A phenylalanine on one of the target's helices, with leucines nearby and an aspartate in the adjoining loop, forms the landmark of this binding site. The target is an Hpt domain-containing protein from unclassified Flavobacteriaceae, and the binder is a 116-residue nanobody.

Target sequence: MDTPNLNYIKELSDGDKKFEEKLLSVLKKEFPLELNSFLNNYQKKDYKKSAEDVHKLKHKISILGLVNGYRVATDFENELKLESDSLYESFMQIINQIKLFLKINPL

Starting nanobody: QVQLQESGGGLVQAGGSLRLSCVASGRTSGLLRMVWFRQAPGKERKFVAAIVLSLTRYAESVKGRFTISRDNAKNTVHLQMNSLKPEDTAVYYCHSGSFITKENYWGKGTQVTVSS

Co-folded model of the target and the binder:
Amino acid sequence: MDTPNLNYIKELSDGDKKFEEKLLSVLKKEFPLELNSFLNNYQKKDYKKSAEDVHKLKHKISILGLVNGYRVATDFENELKLESDSLYESFMQIINQIKLFLKINPL
Amino acid sequence: QVQLQESGGGLVQAGGSLRLSCVASGRTSGLLRMVWFRQAPGKERKFVAAIVLSLTRYAESVKGRFTISRDNAKNTVHLQMNSLKPEDTAVYYCHSGSFITKENYWGKGTQVTVSS
């Protein structure tokens, strides 16, 4: 049931289509940079910096309307601060949904 | 709970400047959009400016004169108001809402008075 969508972006834009397009453009620019930072820090087992990257990524998750995804990302961020990573695969499933969504929805 | 506190209002001559601040405290995660509204006596609250991520949006009446900015480290949003006019006189409110709970948070407001 939790799938990426533009409903919250449209709400935040108050019907301003150009603002909606700009917001989506910001997501497309920032998401890959934040994801790459996360993957690098996670590979190094730097869980503190990985949690900081997850914190940034969960805002993109929420703005794309993923309520359950935001909850998973928050739990993953918290367990990384405690040196645990059991939610990594669940988190990456959410990330992969977003990657596909942003690829399909051109500016 | 989230608490929003505005500051920086006052009395200023037309053509002058003021800088408003809004500090958010409490459970501030999930506050993606920060908005300034204003309300003149006897009128409804009107949109002034918003910031969402790095993007800003302005009411036409304030474009070029007002600038919204955010300091995420301090959970603070600013509204720099230049070239003030008497019609900018209002109580200015800071607003945000939670994506998760759909709760709306309002500050108590700060009075801005522009004399001619």

All structures and binding effects described here come from computation, not measurement. Numbering is sequential along each chain and follows no antibody scheme.

Initially, the binder's CDR2 (V52, L53, L55) covers a largely hydrophobic patch that includes target F19, L23 and I63. Binder R33 and R57 both form salt bridges with target D14. L32 in CDR1 and F99 in CDR3 share target Y8, while binder I100 rests on target Y70. Each step edits the current lead, the best design so far, and is judged against it.

The first step examines L55Y+F99V, and the predicted result is a large loss in binding. Binder L55 had covered target F19, K22, L23 and V26, while F99 lay against Y8, S62 and G65 through V67. The variant has no reliable pose, so we can neither trace its contacts nor separate the two edits.

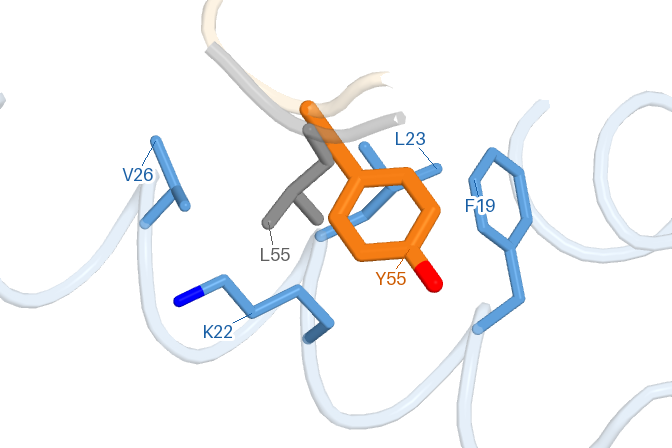
L55Y beside target F19, K22, L23 and V26, with the old side chain gray, the new one orange and target residues blue. Dashes in these pictures mark polar contacts in a single prediction; a bond that most other predictions lack is treated as absent in the text.

For predicted binding, S54D in CDR2 is neutral. The serine only grazes target V26 and E30, and the aspartate finds no lasting partner, as might be expected of an acid near a glutamate. Contacts with target Y8 rearrange elsewhere, without net benefit.

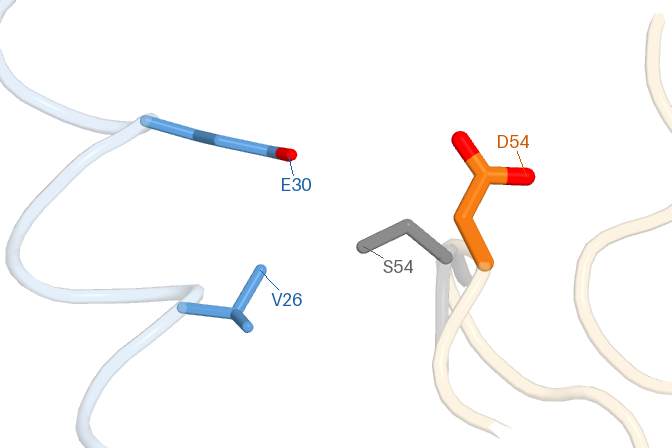
S54D with target V26 and E30.

Our calculations indicate that T56G, also in CDR2, favors complex formation. Both residues merely brush target F19, so contacts do not explain the gain. Glycine may let the loop adopt a more comfortable backbone conformation. This variant becomes the current lead.

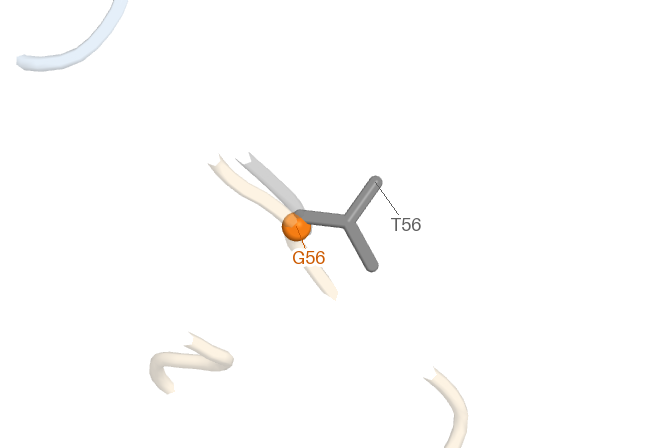
T56G, with no target residue close enough to be drawn.

Carrying S29G in CDR1, the binder matches the current lead in predicted binding. A serine that skims target K58, H59 and Y70 gives way to a backbone hydrogen bond with Y70, while binder L55 loses target V26. We keep the serine.

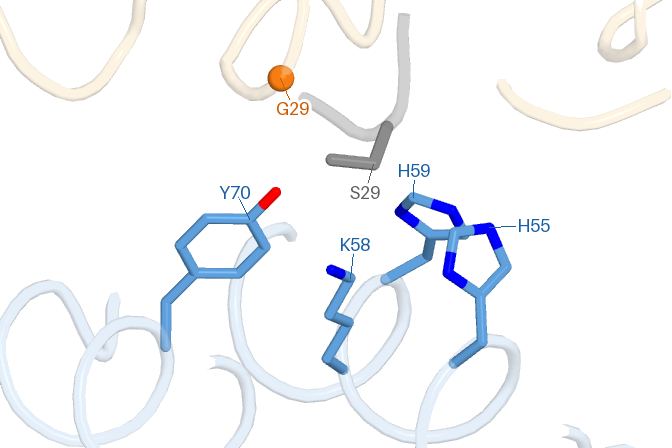
S29G near target K58, H59 and Y70.

Testing the neighboring G30T gives parity in computed binding. The glycine's backbone hydrogen bond to target Y70 fades to a slight touch with threonine, suggesting that little depends on this bond. G30 stays.

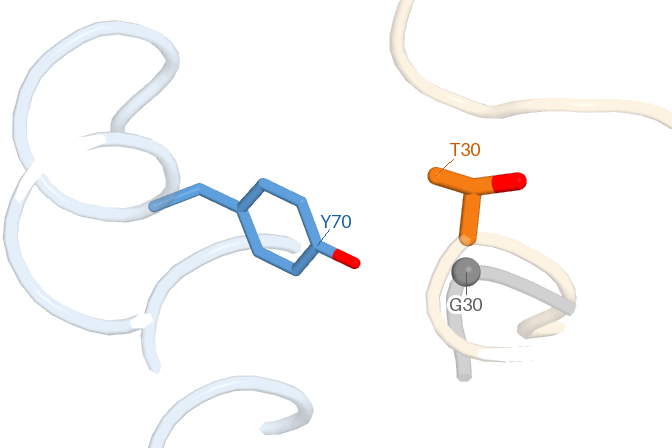
G30T beside target Y70.

L32R+G56P is strongly detrimental to predicted binding. Binder L32 had nestled among target Y8, H59, S62 and I63; arginine keeps only H59, to which it hydrogen-bonds. Proline still just brushes target F19, and binder F99 loses S62, G65 and V67. A charge in a hydrophobic slot or a stiffened CDR2 could each be responsible.

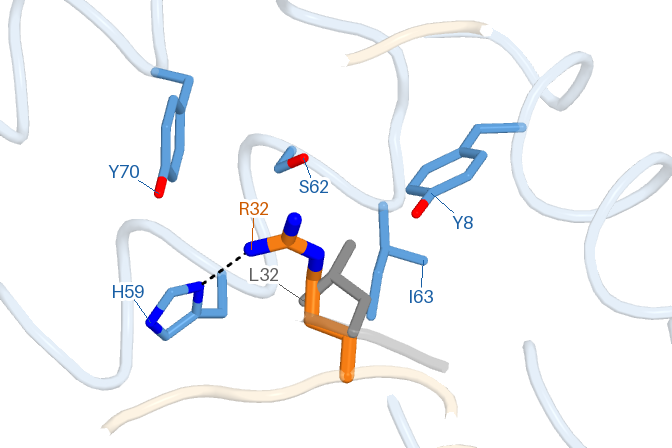
L32R among target Y8, H59, S62, I63 and Y70.

The calculations indicate that R57L in CDR2 disfavors complex formation. Leucine preserves the contact with target F19 but gives up both packing and the salt bridge with D14. Arginine probably suits this spot because its aliphatic stem can lie on the ring while its tip reaches the acid.

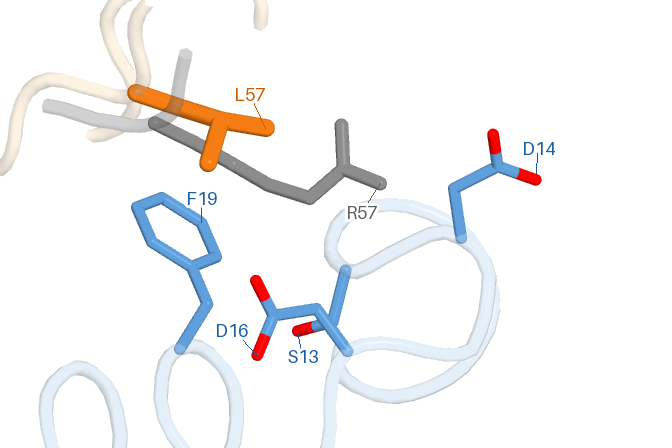
R57L with target S13, D14, D16 and F19.

With L55Y+F99E, the binder is predicted to underperform the current lead. Tyrosine retains target F19, K22 and V26 but loses L23. Glutamate abandons the phenylalanine's patch, and its backbone hydrogen-bonds to target E11, as does binder S98. Binder I100 also leaves target Y70. The new polar contacts apparently cannot repay the lost packing, though neither edit is isolated.

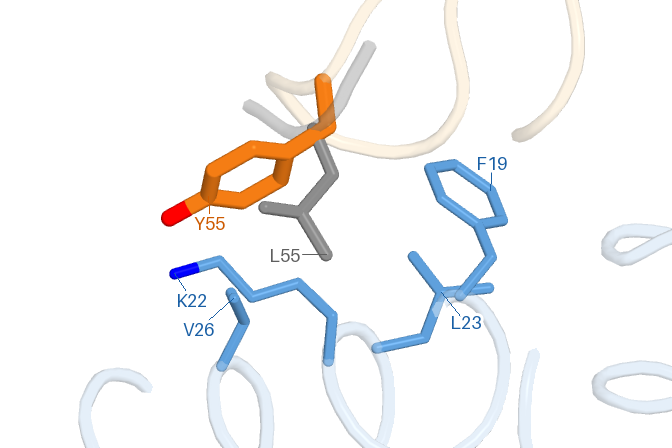
L55Y against target F19, K22, L23 and V26.

The next step examines F99H alone and finds parity in predicted binding. Histidine also leaves the patch for a backbone hydrogen bond to target E11, and binder I100 moves from target Y70 to Y8. CDR3 seems to have a second, comparable arrangement, so the many contacts of F99 do not make it indispensable. The current lead is unchanged.

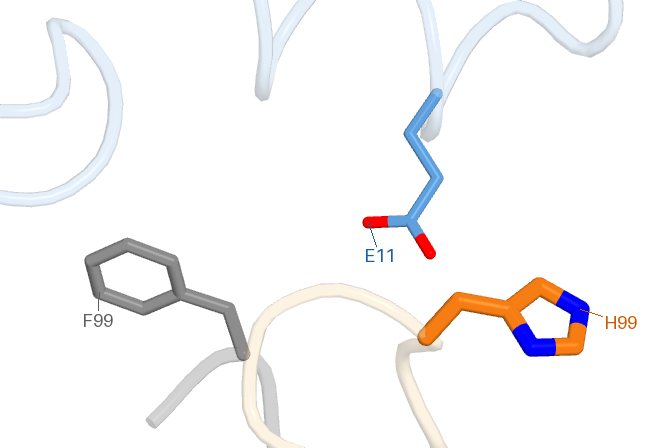
F99H near target E11, with the old binder laid onto the new pose.

For modelled binding, V52Q in CDR2 is severely detrimental. Valine touches target L12, F19 and L23, whereas glutamine holds only L12. Binder L32 also loses target I63, although L53 picks up K60. A longer, polar side chain probably fits poorly at this hydrophobic center and disturbs its neighbors.

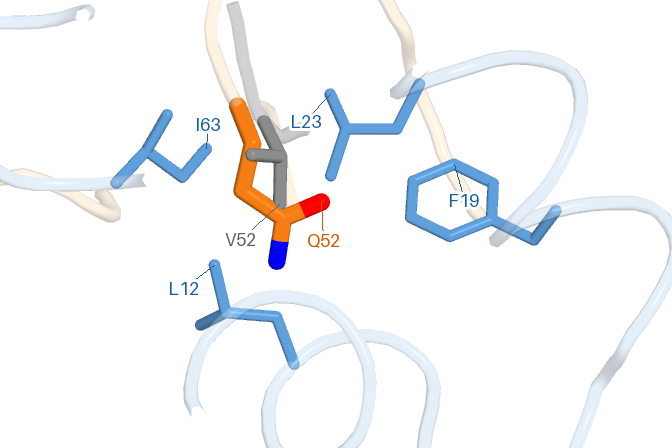
V52Q among target L12, F19, L23 and I63.

Our calculations find R33S in CDR1 neutral toward complex formation. Serine gives up a salt bridge to target D14, a hydrogen bond to the L12 backbone and most of the packing on L12. The contacts do not explain why this costs so little, though binder R57 may suffice to pair with D14. R33 is retained.

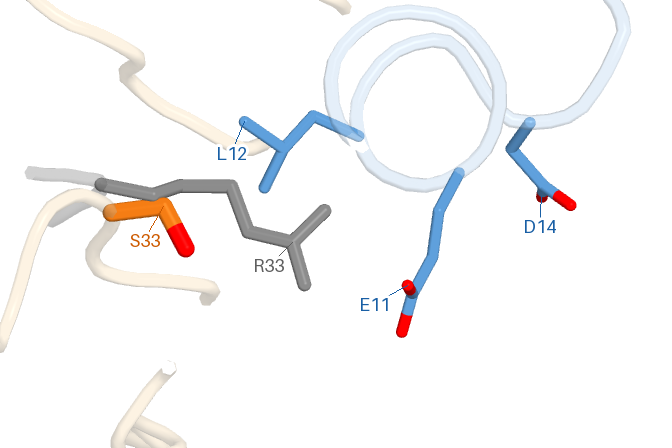
R33S with target E11, L12 and D14.

The binder carrying F99Q+I100M equals the current lead in predicted binding. Glutamine leaves the phenylalanine's patch to lie against target E11, and methionine takes Y8 where isoleucine had Y70. This resembles the CDR3 arrangement seen with histidine, and it is likewise not adopted.

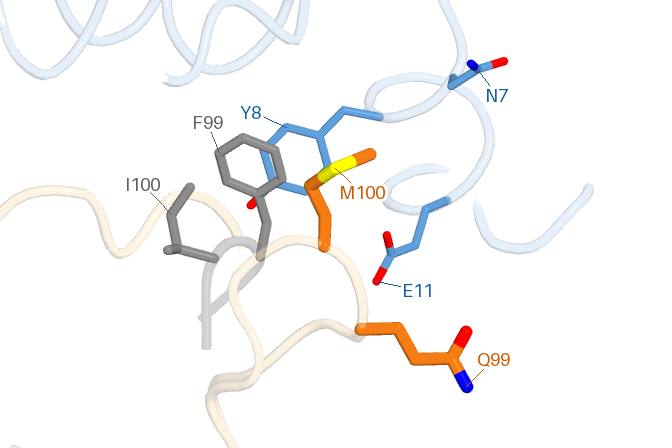
F99Q+I100M near target N7, Y8 and E11, with the old binder laid onto the new pose.

Returning to CDR1 with S29D, we obtain a predicted gain in binding. Where serine made only glancing contact, aspartate forms a salt bridge with target K58 and both hydrogen-bonds to and rests against Y70. Binder R33 adds a hydrogen bond to the backbone of target E11. Since glycine was neutral here, the carboxylate is the likely source of the benefit. S29D joins the current lead.

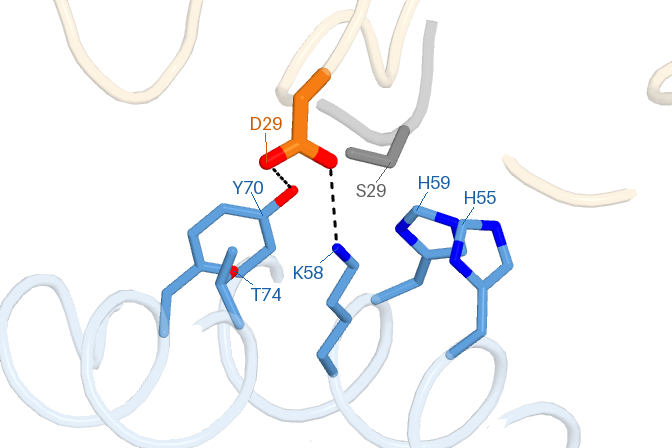
S29D with target K58, H59, Y70 and T74.

F99W+I100F is detrimental to computed binding. Tryptophan keeps target Y8, G65 and V67 but loses S62 and Y70, while the new phenylalanine covers V67 and Y70. Binder R33 loses its hydrogen bonds to the backbone of target E11 and L12. Together, the larger rings may shift the binder's seating.

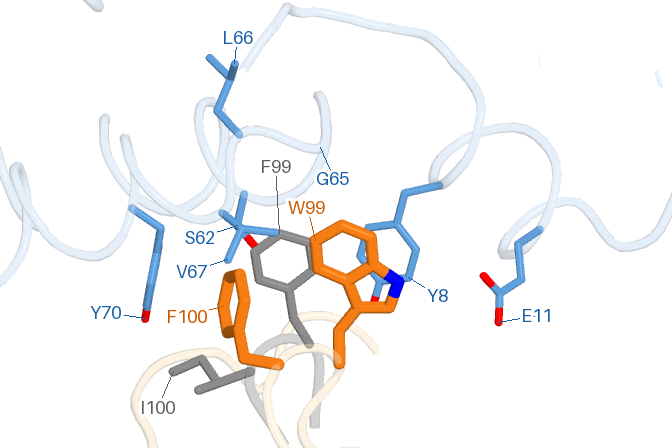
F99W+I100F near target Y8, S62, G65, V67 and Y70.

The calculations indicate that S54H+G97E favors complex formation. Histidine turns serine's faint contacts into packing on target V26 and a hydrogen bond to E30. In CDR3, glycine had no stable partner, and glutamate now sits near the like-charged target E11. Histidine is the more plausible contributor, but neither edit is tested alone. Both enter the current lead.

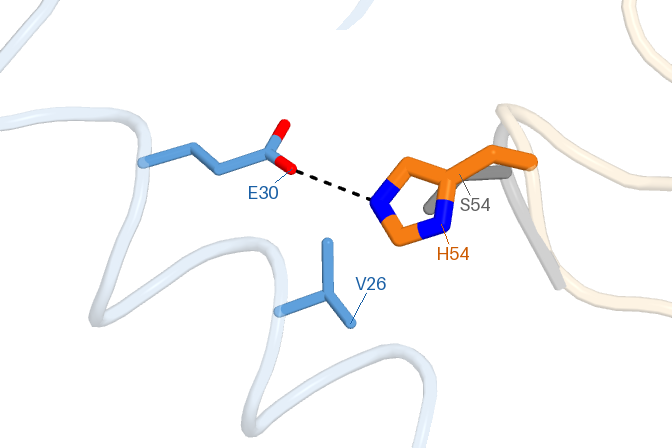
S54H beside target V26 and E30.

Bearing L53Q+L55Y in CDR2, the binder falls far below the current lead in predicted binding. Both leucines had touched target L23, and neither replacement does, although their other contacts persist. Binder L32 also loses target Y8 and H59, and H54 loses V26. Uncovering L23 is a plausible cause, but the two edits cannot be weighed separately.

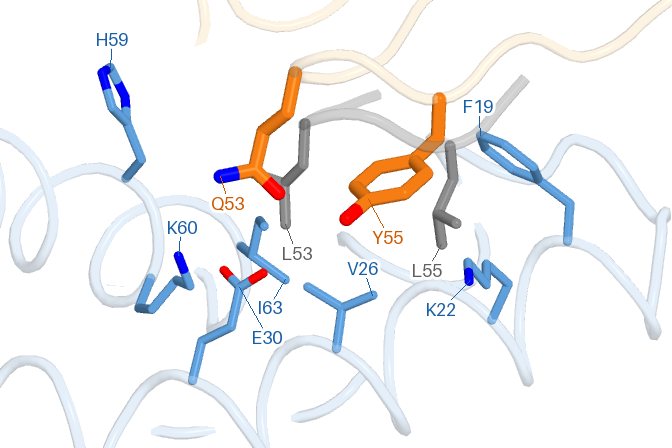
L53Q+L55Y with target F19, K22, V26, K60 and I63.

When L32I is examined, the result is a gain in predicted binding. Isoleucine keeps target Y8 and S62 and exchanges H59 for the hydrophobic I63. Binder D29 regains a hydrogen bond to target Y70 and adds one to T74. Branching nearer the backbone may seat CDR1 better, and the edit is kept.

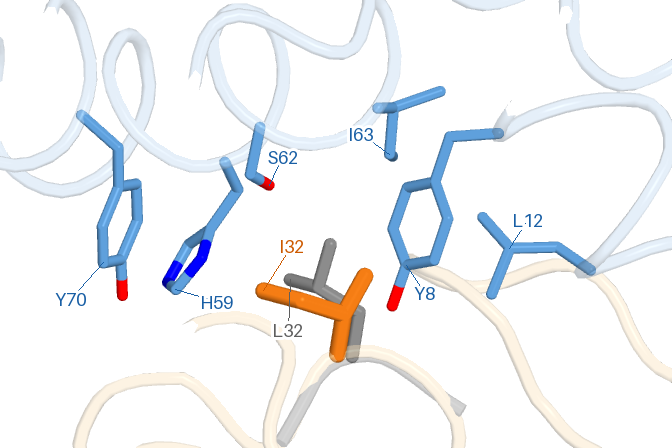
L32I among target Y8, H59, S62 and I63.

The best design overall thus carries S29D+L32I+S54H+T56G+G97E. It is predicted to bind far better than the starting nanobody, with a confidently modelled interface.

Final sequence: QVQLQESGGGLVQAGGSLRLSCVASGRTDGLIRMVWFRQAPGKERKFVAAIVLHLGRYAESVKGRFTISRDNAKNTVHLQMNSLKPEDTAVYYCHSESFITKENYWGKGTQVTVSS

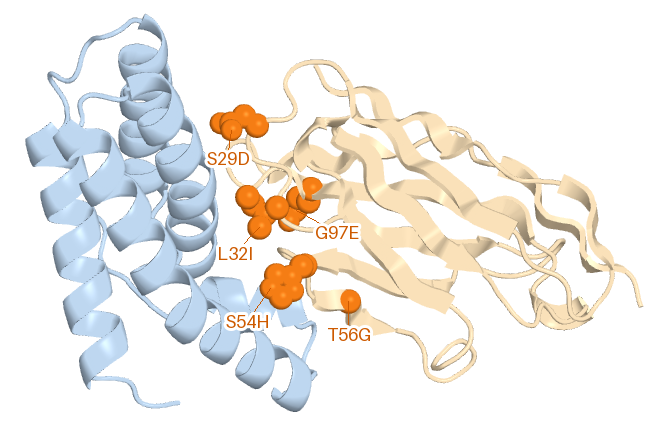
The final complex, with the target pale blue, the binder pale orange and side chains that differ from the start as orange spheres.

Against this target, the predictions favor an aliphatic center: binder V52, L53 and L55 over target F19, L23 and their neighbors, with binder I32 against Y8, S62 and I63. Around it, they favor complementary polar groups: an arginine at binder 57 for target D14, an aspartate at 29 for K58, Y70 and T74, and probably a histidine at 54 for V26 and E30. Glycine is preferred at binder 56, while positions 30, 33 and 99 each tolerate some change.

The predictions argue against glutamine at binder 52 and against removing the charge at 57. With less certainty, because these edits came in pairs, they also discourage arginine at 32, glutamine at 53, tyrosine at 55, proline at 56, and enlarging both 99 and 100.